The site on this CBM2 domain-containing protein from Actinomycetes poses a mixed chemical problem. A helical face exposes aliphatic side chains, a neighboring strand offers backbone hydrogen bonds, and a loop sets a tryptophan beside an aspartate. A binder has to cover the nonpolar surface while accommodating the polar groups around it.

Target sequence: MTTVLDDINDAVKDYPTNYLTIEIIDVNWPGVAINDGEEVEFRFQVTNRGPLTMTDLSFKVEGRNGTEIKVSGAAAQWEDWHETRPGWFPDLNAHAGTTPVTWTGDPFLFRATNAFTTPRELVRVSVAGWQTTWDHMLTNHTEADPDLRGSYSSAVAVQ

Starting 63-residue minibinder: GIEEFLRKTRETLRARYEGKIYKVKDLIIEQEIDGTLHFWVLPEDPNGVILNFIPVEEVELLQ

In silico complex, binder last:
């Protein structure tokens, strides 16, 4: 028992890091500085380039270095981080050898708590959870491009 | 790669549940934020009767 589960675990545990691309997009920065309390809208986009279908996806949207985030369509509370629920983001089918599966999330807001003079990470989006099953696995998929990054994305501001 | 490994494993994997040996018809693999994996097994008997998804801790996996 342990050996086969260990082998499956080893094969799958790093799947998001190896086969997903998360990209924060549609960020409209002022371009020079973020003032204390300034609100910025952003979205993120996720691409699945691998042979597993990802279902029940959830993401952690995290304010970094004193940044807060607020979700779209929810009660208007600023929070340090938010985990999306299964169903908020659609399933990402396995890449069938033609075009990777890409989807764009609904917008979030972030706000910085202070002005700063050096680059720092303000927002990070990462995979919080996902599922897959053997019935959704592609049988003819080619290996994903090894240059694809990673299970997170972040926005960095320069004052 | 990962696809070939999982396909080959699917062909040979069996589960003993309540004293009977079943084909593993399907496997759900769920990963949580801390990297922990959880597994559920869908057993199918030799007559094609499919049970419910069962936590892997309740079966003995056989290769």
């Amino acid at each position: 028992m342990t050996t086969v589960l260990d082998d499956i675990n080893d094969a799958v545990k790093d799947y998001p890091t190896n086969y997903l691309t998360i990209e924060i997009i549609d960020v409209n920065w002022p371009g020079v500085a973020i003032n204390d309390g300034e609100e910025v809208e952003f979205r993120f986009q996720v691409t699945n380039r691998g042979p597993l279908t990802m279902t029940d996806l959830s993401f952690k949207v995290e304010g970094r270095n004193g940044t807060e985030i607020k979700v779209s369509g929810a009660a208007a509370q600023w929070e340090d981080w938010h985990e999306t629920r299964p169903g908020w983001f659609p399933d990402l089918n396995a890449h069938a050898g033609t075009t990777p599966v890409t989807w764009t999330g609904d917008p979030f807001l972030f706000r910085a708590t202070n002005a700063f003079t050096t680059p720092r990470e303000l927002v990070r989006v990462s995979v919080a959870g996902w599922q897959t099953t053997w019935d959704h696995m592609l049988t003819n998929h080619t290996e994903a491009d090894p240059d694809l990054r990673g299970s997170y994305s972040s926005a960095v501001a320069v004052q | 790669g990962i696809e070939e490994f999982l396909r080959k494993t699917r062909e040979t994997l069996r589960a003993r549940y309540e004293g009977k040996i079943y084909k593993v018809k399907d496997l759900i693999i769920e990963q949580e934020i801390d990297g922990t994996l959880h597994f559920w097994v869908l057993p199918e008997d030799p007559n094609g009767v499919i049970l419910n998804f069962i936590p892997v801790e309740e079966v003995e996996l056989l290769q």

All structures described here, and all gains, losses and neutral effects, are computed rather than measured. Each mutant is built on and compared with the baseline, the best design up to that point.

## Mutant 1

E3S/L37I replaces the binder's helical E3, which contacts target P51 and hydrogen-bonds to the backbone of T139, N140 and H141, and its strand residue L37, which rests on target N9 and K13. The pair is likely an improvement and becomes the baseline. S3 gives up those hydrogen bonds and lies against target P51 and M137, while I37 keeps the leucine's partners. A small residue may fit better beside this loop, although neither substitution is tested alone.

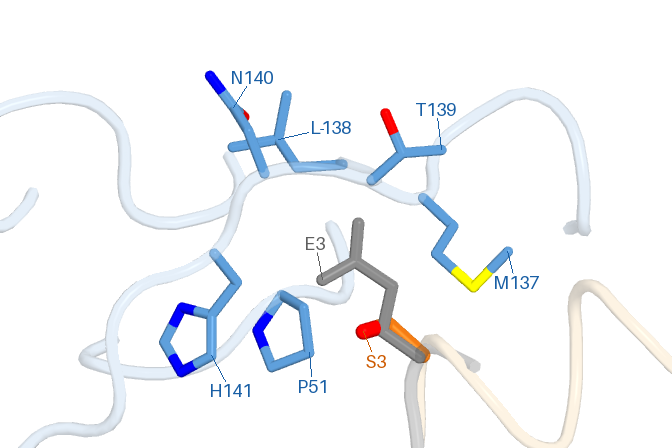
E3S near target P51, M137, T139 and H141, with the old side chain gray, the new one orange and target residues blue. Only one of the repeated predictions is pictured each time, with dashes for its possible hydrogen bonds; only those that persist from model to model count as bonds in the text.

## Mutant 2

I2M/L6I/L27Y alters helical I2, which touches target A11, V12, Y19 and P51; helical L6, against target I8 and M137; and strand residue L27, against target I8 and W134. As a result, predicted affinity decreases sharply. No reliable pose emerges, so contacts cannot explain the loss.

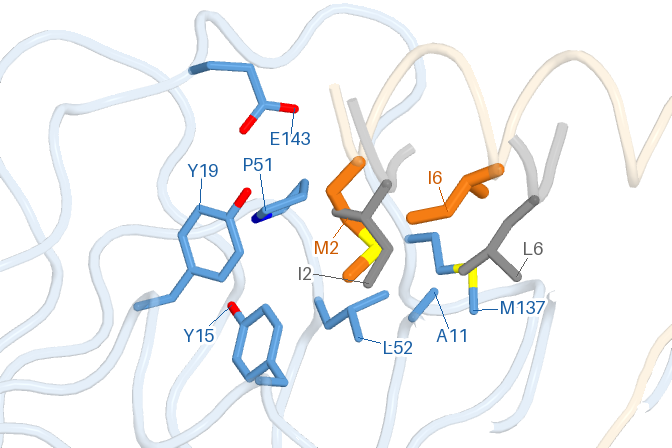
I2M and L6I, shown with target A11, Y19, P51 and M137.

## Mutant 3

R10V/L13M/I33V removes the salt bridge from helical R10 to target D135 and changes two loop residues, L13 on target V4 and W134, and I33 on target E83 and A128. Upon these substitutions, the complex is expected to form less readily. V10 still meets W134, but M13 only grazes the target, and V33 retains just its backbone bond to A128. Any of these losses could contribute.

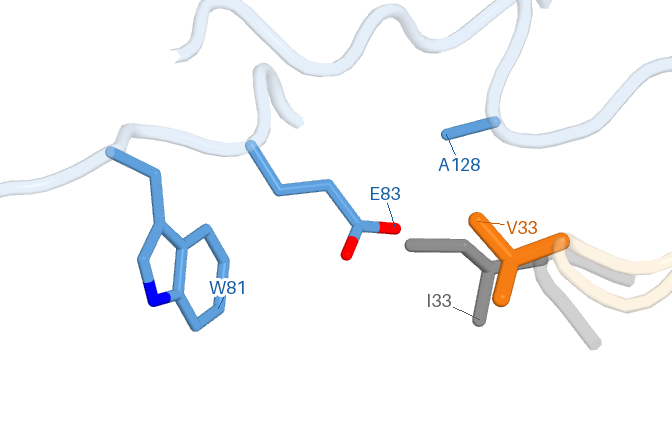
I33V beside target W81, E83 and A128.

## Mutant 4

R10L/I28T/Q31D changes R10 again, along with two strand residues. I28 covers target Q131 and T133, while Q31 hydrogen-bonds to target W130 and the K13 backbone. The combination is predicted to be unfavorable for binding. L10 touches target W134 without the salt bridge, and neither T28 nor D31 holds a stable contact, suggesting that the strand has loosened.

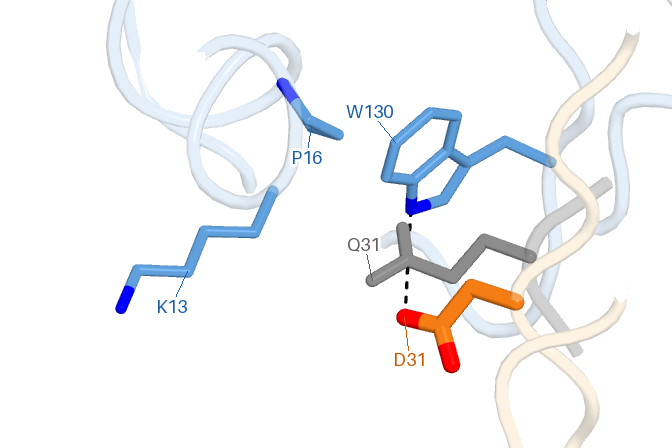
Q31D with target K13, P16 and W130.

## Mutant 5

Q31M/V56M replaces the same hydrogen-bonding glutamine and loop residue V56, which touches target L5. The sequence containing both is predicted to bind more loosely. M56 still reaches L5. M31 lies against target K13 and W130 and keeps its backbone pairing, but loses the side-chain hydrogen bonds, a plausible source of the decline.

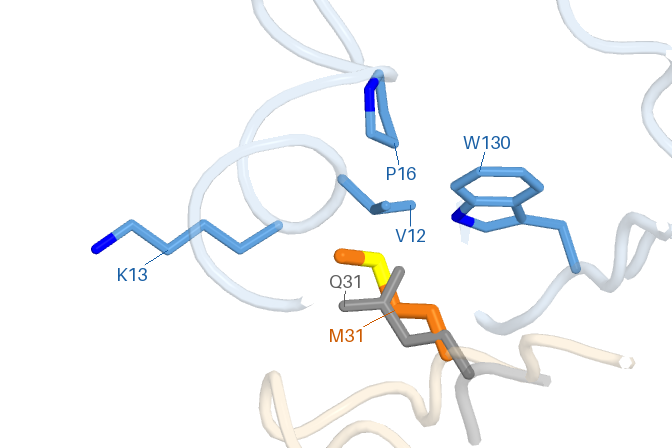
Q31M among target V12, K13, P16 and W130.

## Mutant 6

L13M/F39I/L61F reshapes the surface facing the target's first helix. L13 contacts target V4 and W134, while on the binder's strands F39 covers target L5, I8 and N9, and L61 meets V4 and L5. The combination is likely a setback. M13 and F61 both reach target M1, but I39 only brushes L5. The new contacts may not make up for the broad coverage of the ring at position 39.

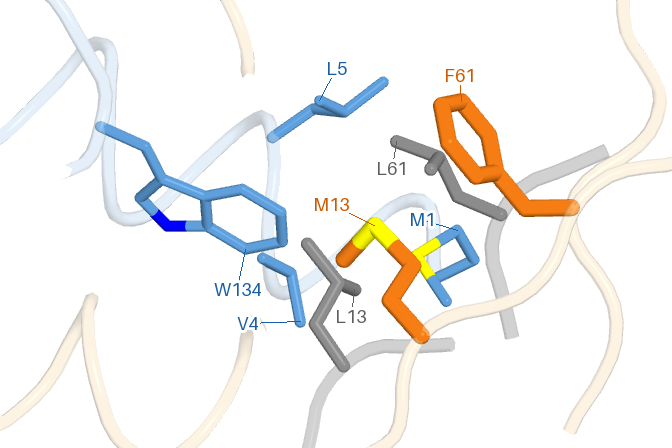
L13M and L61F near target M1, V4, L5 and W134.

## Mutant 7

S3L/V56L enlarges S3, next to target P51 and M137, and V56, next to target L5. As a result, computed affinity decreases. L3 adds target H141 and L56 keeps its partner, but binder I2 and F5 lose target V12 and A11, respectively. Bulk at position 3 may shift the binder helix, though position 56 could share responsibility.

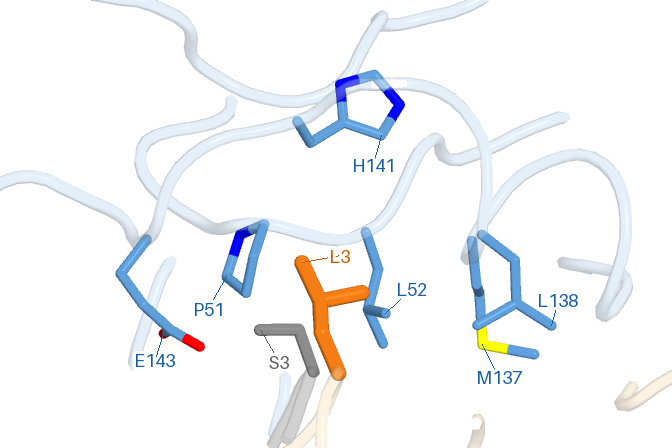
S3L beside target P51, M137 and H141.

## Mutant 8

R10Y/E30Q replaces R10, which engages target W134 and D135, and strand residue E30, which lies on target Q131. Upon this change, the modelled complex forms far less readily. Its pose is too uncertain to reveal a cause, although every mutant lacking R10 so far fares worse than its baseline.

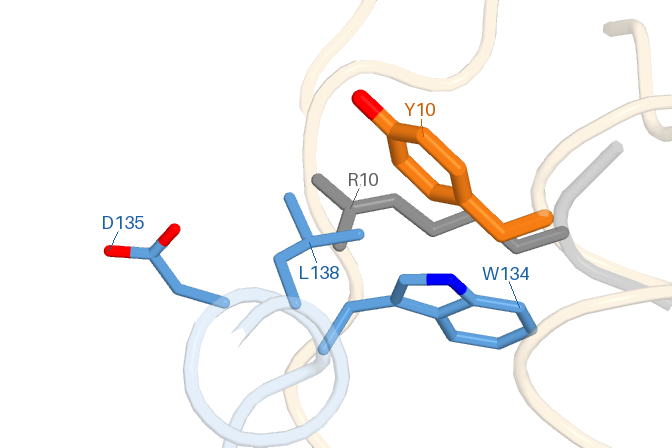
R10Y with target W134, D135 and L138.

## Mutant 9

I28T/E32A changes two strand residues, I28 over target Q131 and T133, and E32, which scarcely reaches target A128. The pair is predicted to be neutral for binding and is not retained. T28 keeps T133, and A32 remains peripheral. This tolerance of threonine suggests that the decline in mutant 4 owes more to R10L or Q31D.

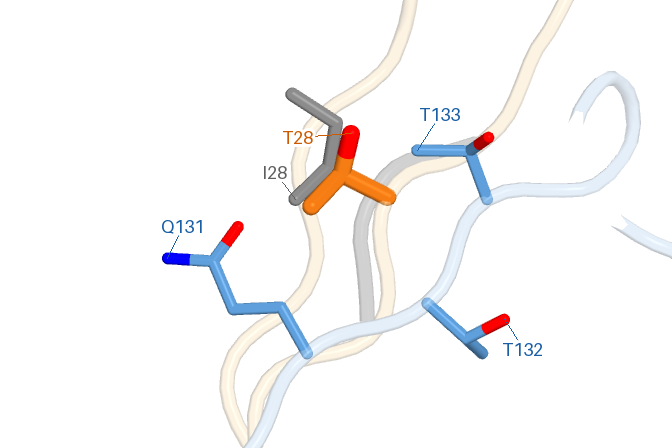
I28T against target Q131, T132 and T133.

## Mutant 10

L27I moves the branch point of a strand side chain that touches target I8 and W134. The sequence containing it is expected to bind more loosely. I27 keeps the packing and backbone bond with W134 but no longer reaches I8, and binder Q31 loses its bond to target K13. Branching close to the backbone may fit this space less well.

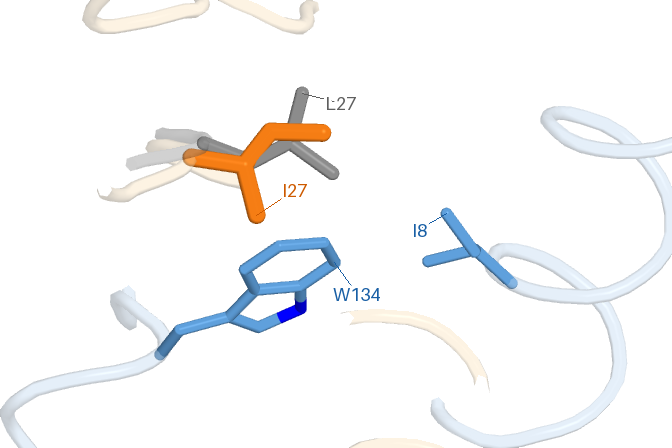
L27I with target I8 and W134.

## Mutant 11

Q63Y places a ring at the binder's C-terminus, where glutamine touches target V4. It is likely a setback. Y63 keeps that contact, but binder L61 loses V4 and binder I33 loses target E83. The ring may displace a neighbor while adding no partner of its own.

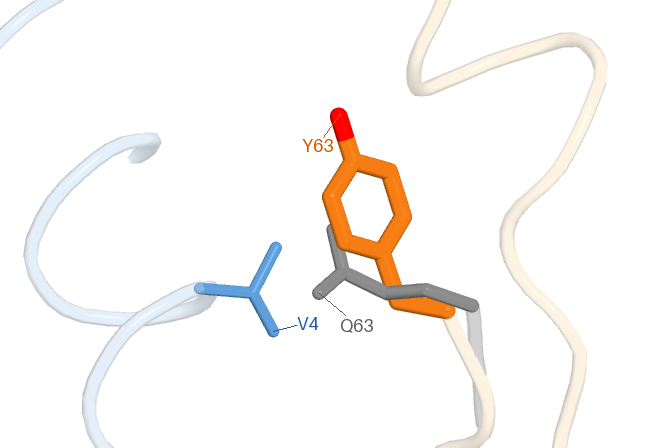
Q63Y beside target V4, with the old binder superimposed on the new pose.

## Mutant 12

Q31E puts a carboxylate in place of the amide that bonds to target W130 and the K13 backbone. As a result, predicted affinity decreases. E31 retains W130 but loses K13, and binder I33 loses its backbone bond to target A128. Glutamate cannot donate a hydrogen bond to a backbone carbonyl, a limitation shared by aspartate and methionine that may explain the preference for glutamine.

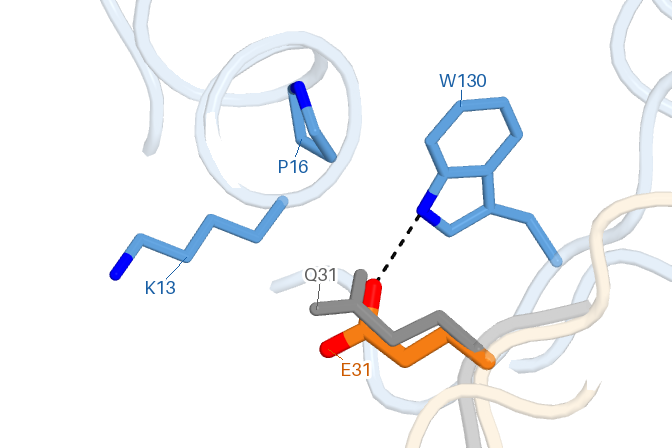
Q31E near target K13, P16 and W130.

## Mutant 13

F5L/I37S/L61V shrinks three binder residues: helical F5, on target D7, I8 and A11; I37, on target N9 and K13; and L61, on target V4 and L5. Upon these substitutions, the complex is predicted to form about as readily, and the baseline stands. The new leucine touches only D7, S37 hydrogen-bonds to N9, and V61 moves to target T2. Gains and losses may be cancelling.

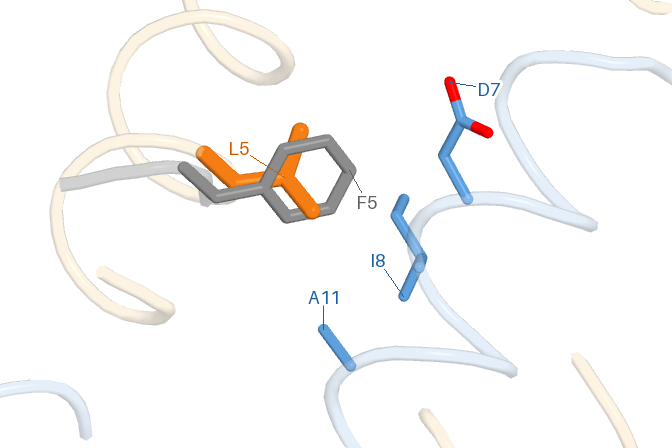
F5L facing target D7, I8 and A11.

## Mutant 14

I2V/D26T/I28L changes I2, among target A11, V12, Y19 and P51, and I28, on target Q131 and T133. It also replaces strand residue D26, which bonds to the backbone of target W134 and D135 but sits near the negative charge of D135. The combination is predicted to be strongly favorable for binding and becomes the baseline.

T26 hydrogen-bonds to D135 and touches T133. V2 exchanges V12 and Y19 for target Y15 and L52, while L28 keeps the same partners. Binder R10 trades its salt bridge for a bond to the W134 backbone. Relief of charge repulsion is a reasonable explanation, but the three effects are not separated.

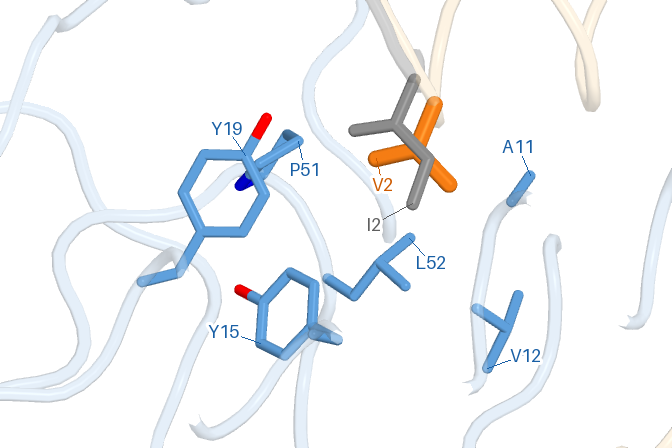
I2V among target A11, V12, Y15, Y19, P51 and L52.

## Mutant 15

L6Y/I29Y introduces rings at helical L6, which contacts target I8 and M137, and strand residue I29, which contacts target V12 and T132. The sequence containing them is predicted to bind much more loosely. Y6 leaves I8 and bonds to the backbone of target W134 and D135, while Y29 lies on V12 and target W130. Binder R10 loses its bond to W134, and binder V24 its contact there, so the rings may crowd their neighbors.

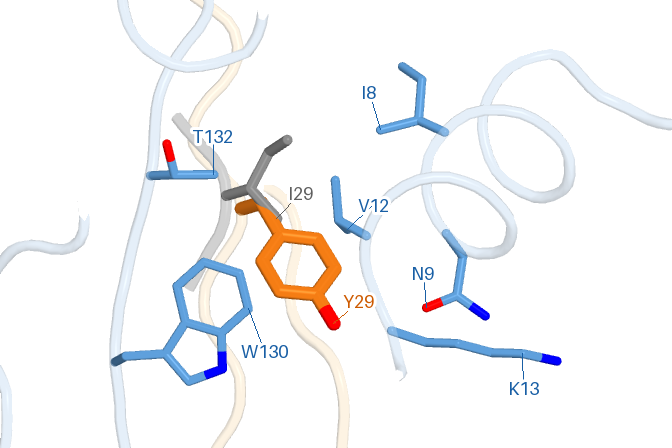
I29Y near target V12, W130 and T132.

## Mutant 16

L28K puts a charge where leucine covers target Q131 and T133. It is likely a major setback. K28 touches only T133, and binder V2, L6 and V24 each lose a contact. Threonine also gives up Q131 in mutant 9 without evident cost, so lysine's charge or length is the more probable cause.

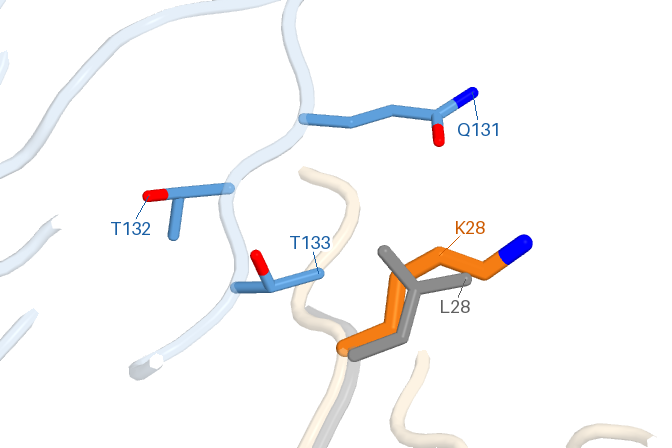
L28K over target Q131, T132 and T133.

## Mutant 17

L27I returns on the current baseline, where L27 still touches target I8 and W134. As a result of the substitution, modelled affinity decreases steeply. I27 gains a backbone bond to W134 but again misses I8, and binder V2 and S3 come away from target P51. The agreement across two backgrounds suggests that leucine's shape helps seat the binder.

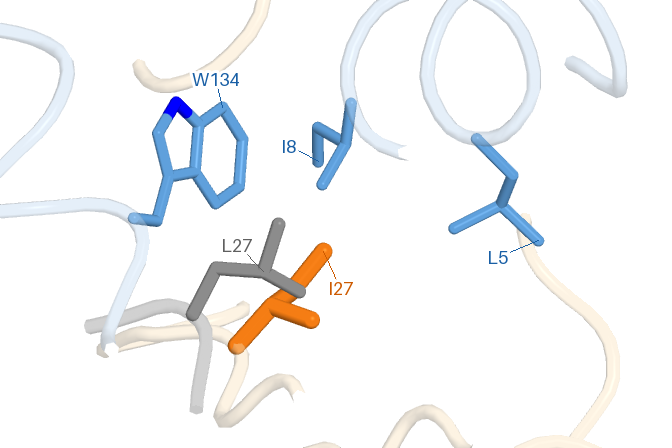
L27I beside target L5, I8 and W134.

## Mutant 18

L6A/T26D shortens L6, which rests on target I8 and M137, and restores aspartate where T26 bonds to target D135. Upon this change, the complex is expected to form far less readily. A6 touches M137 and target L138 but not I8, and D26 again brings a like charge close to D135. Repulsion would fit mutant 14, although lost packing may matter as well.

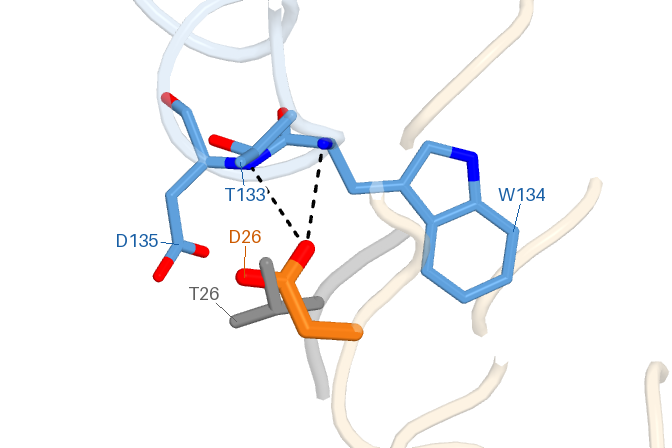
T26D with target T133, W134 and D135.

## Mutant 19

F5L, this time alone, replaces the helical ring lying across target D7, I8 and A11. It is predicted to be favorable for binding and is retained. The leucine keeps D7 and I8, while binder L6 gains target W134 and binder T9 gains target V4 and I8. The smaller side chain may let the helix settle closer, a benefit perhaps masked in mutant 13 by the other substitutions or the earlier background.

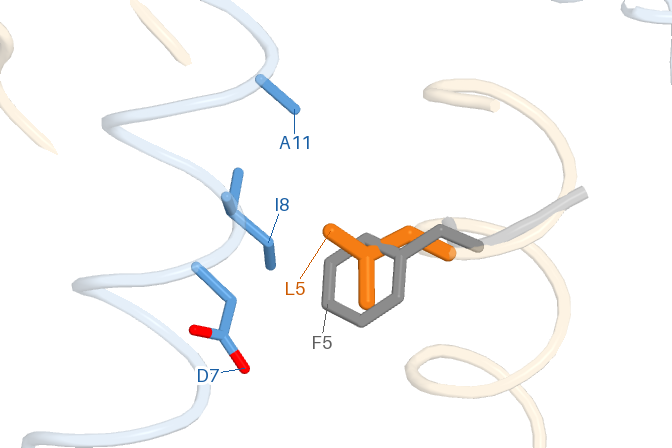
F5L alongside target D7, I8 and A11.

## The resulting design

Mutant 19 is the best design overall. It carries I2V/E3S/F5L/D26T/I28L/L37I, has a confidently modelled interface and is predicted to bind far better than the start.

Final sequence: GVSELLRKTRETLRARYEGKIYKVKTLLIEQEIDGTIHFWVLPEDPNGVILNFIPVEEVELLQ

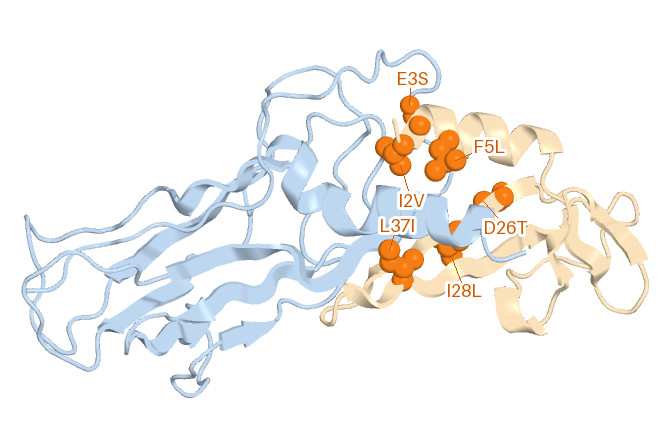
The final complex, with the target pale blue, the binder pale orange and side chains that differ from the start as orange spheres.

## What the target wants

The predictions favor a binder that pairs one strand with the target's strand and lays a helix over target I8 and W134. On that helix, they favor compact residues at positions 2 and 3, near target P51, leucines at 5 and 6, and arginine at 10. Of these, only position 5 is tested in isolation.

Along the binder strand, the preferred residues are a neutral hydrogen-bonding threonine at 26, leucines at 27 and 28, isoleucine at 29 and glutamine at 31, whose amide can bond to both target K13 and W130. Single substitutions support the choices at 27, 28 and 31, although L27 no longer touches target I8 in the final model, so that contact may not fully explain its value. Binder I33 adds nonpolar contact beyond the strand, and I37 and F39 cover the target helix.

The predictions argue against isoleucine at 27, lysine at 28, loss of the amide at 31 and tyrosine at 63. With less certainty, because the substitutions come in groups, they also disfavor an acid facing target D135, aromatic bulk at 6, 27 or 29, and removal of the binder's R10 or F39.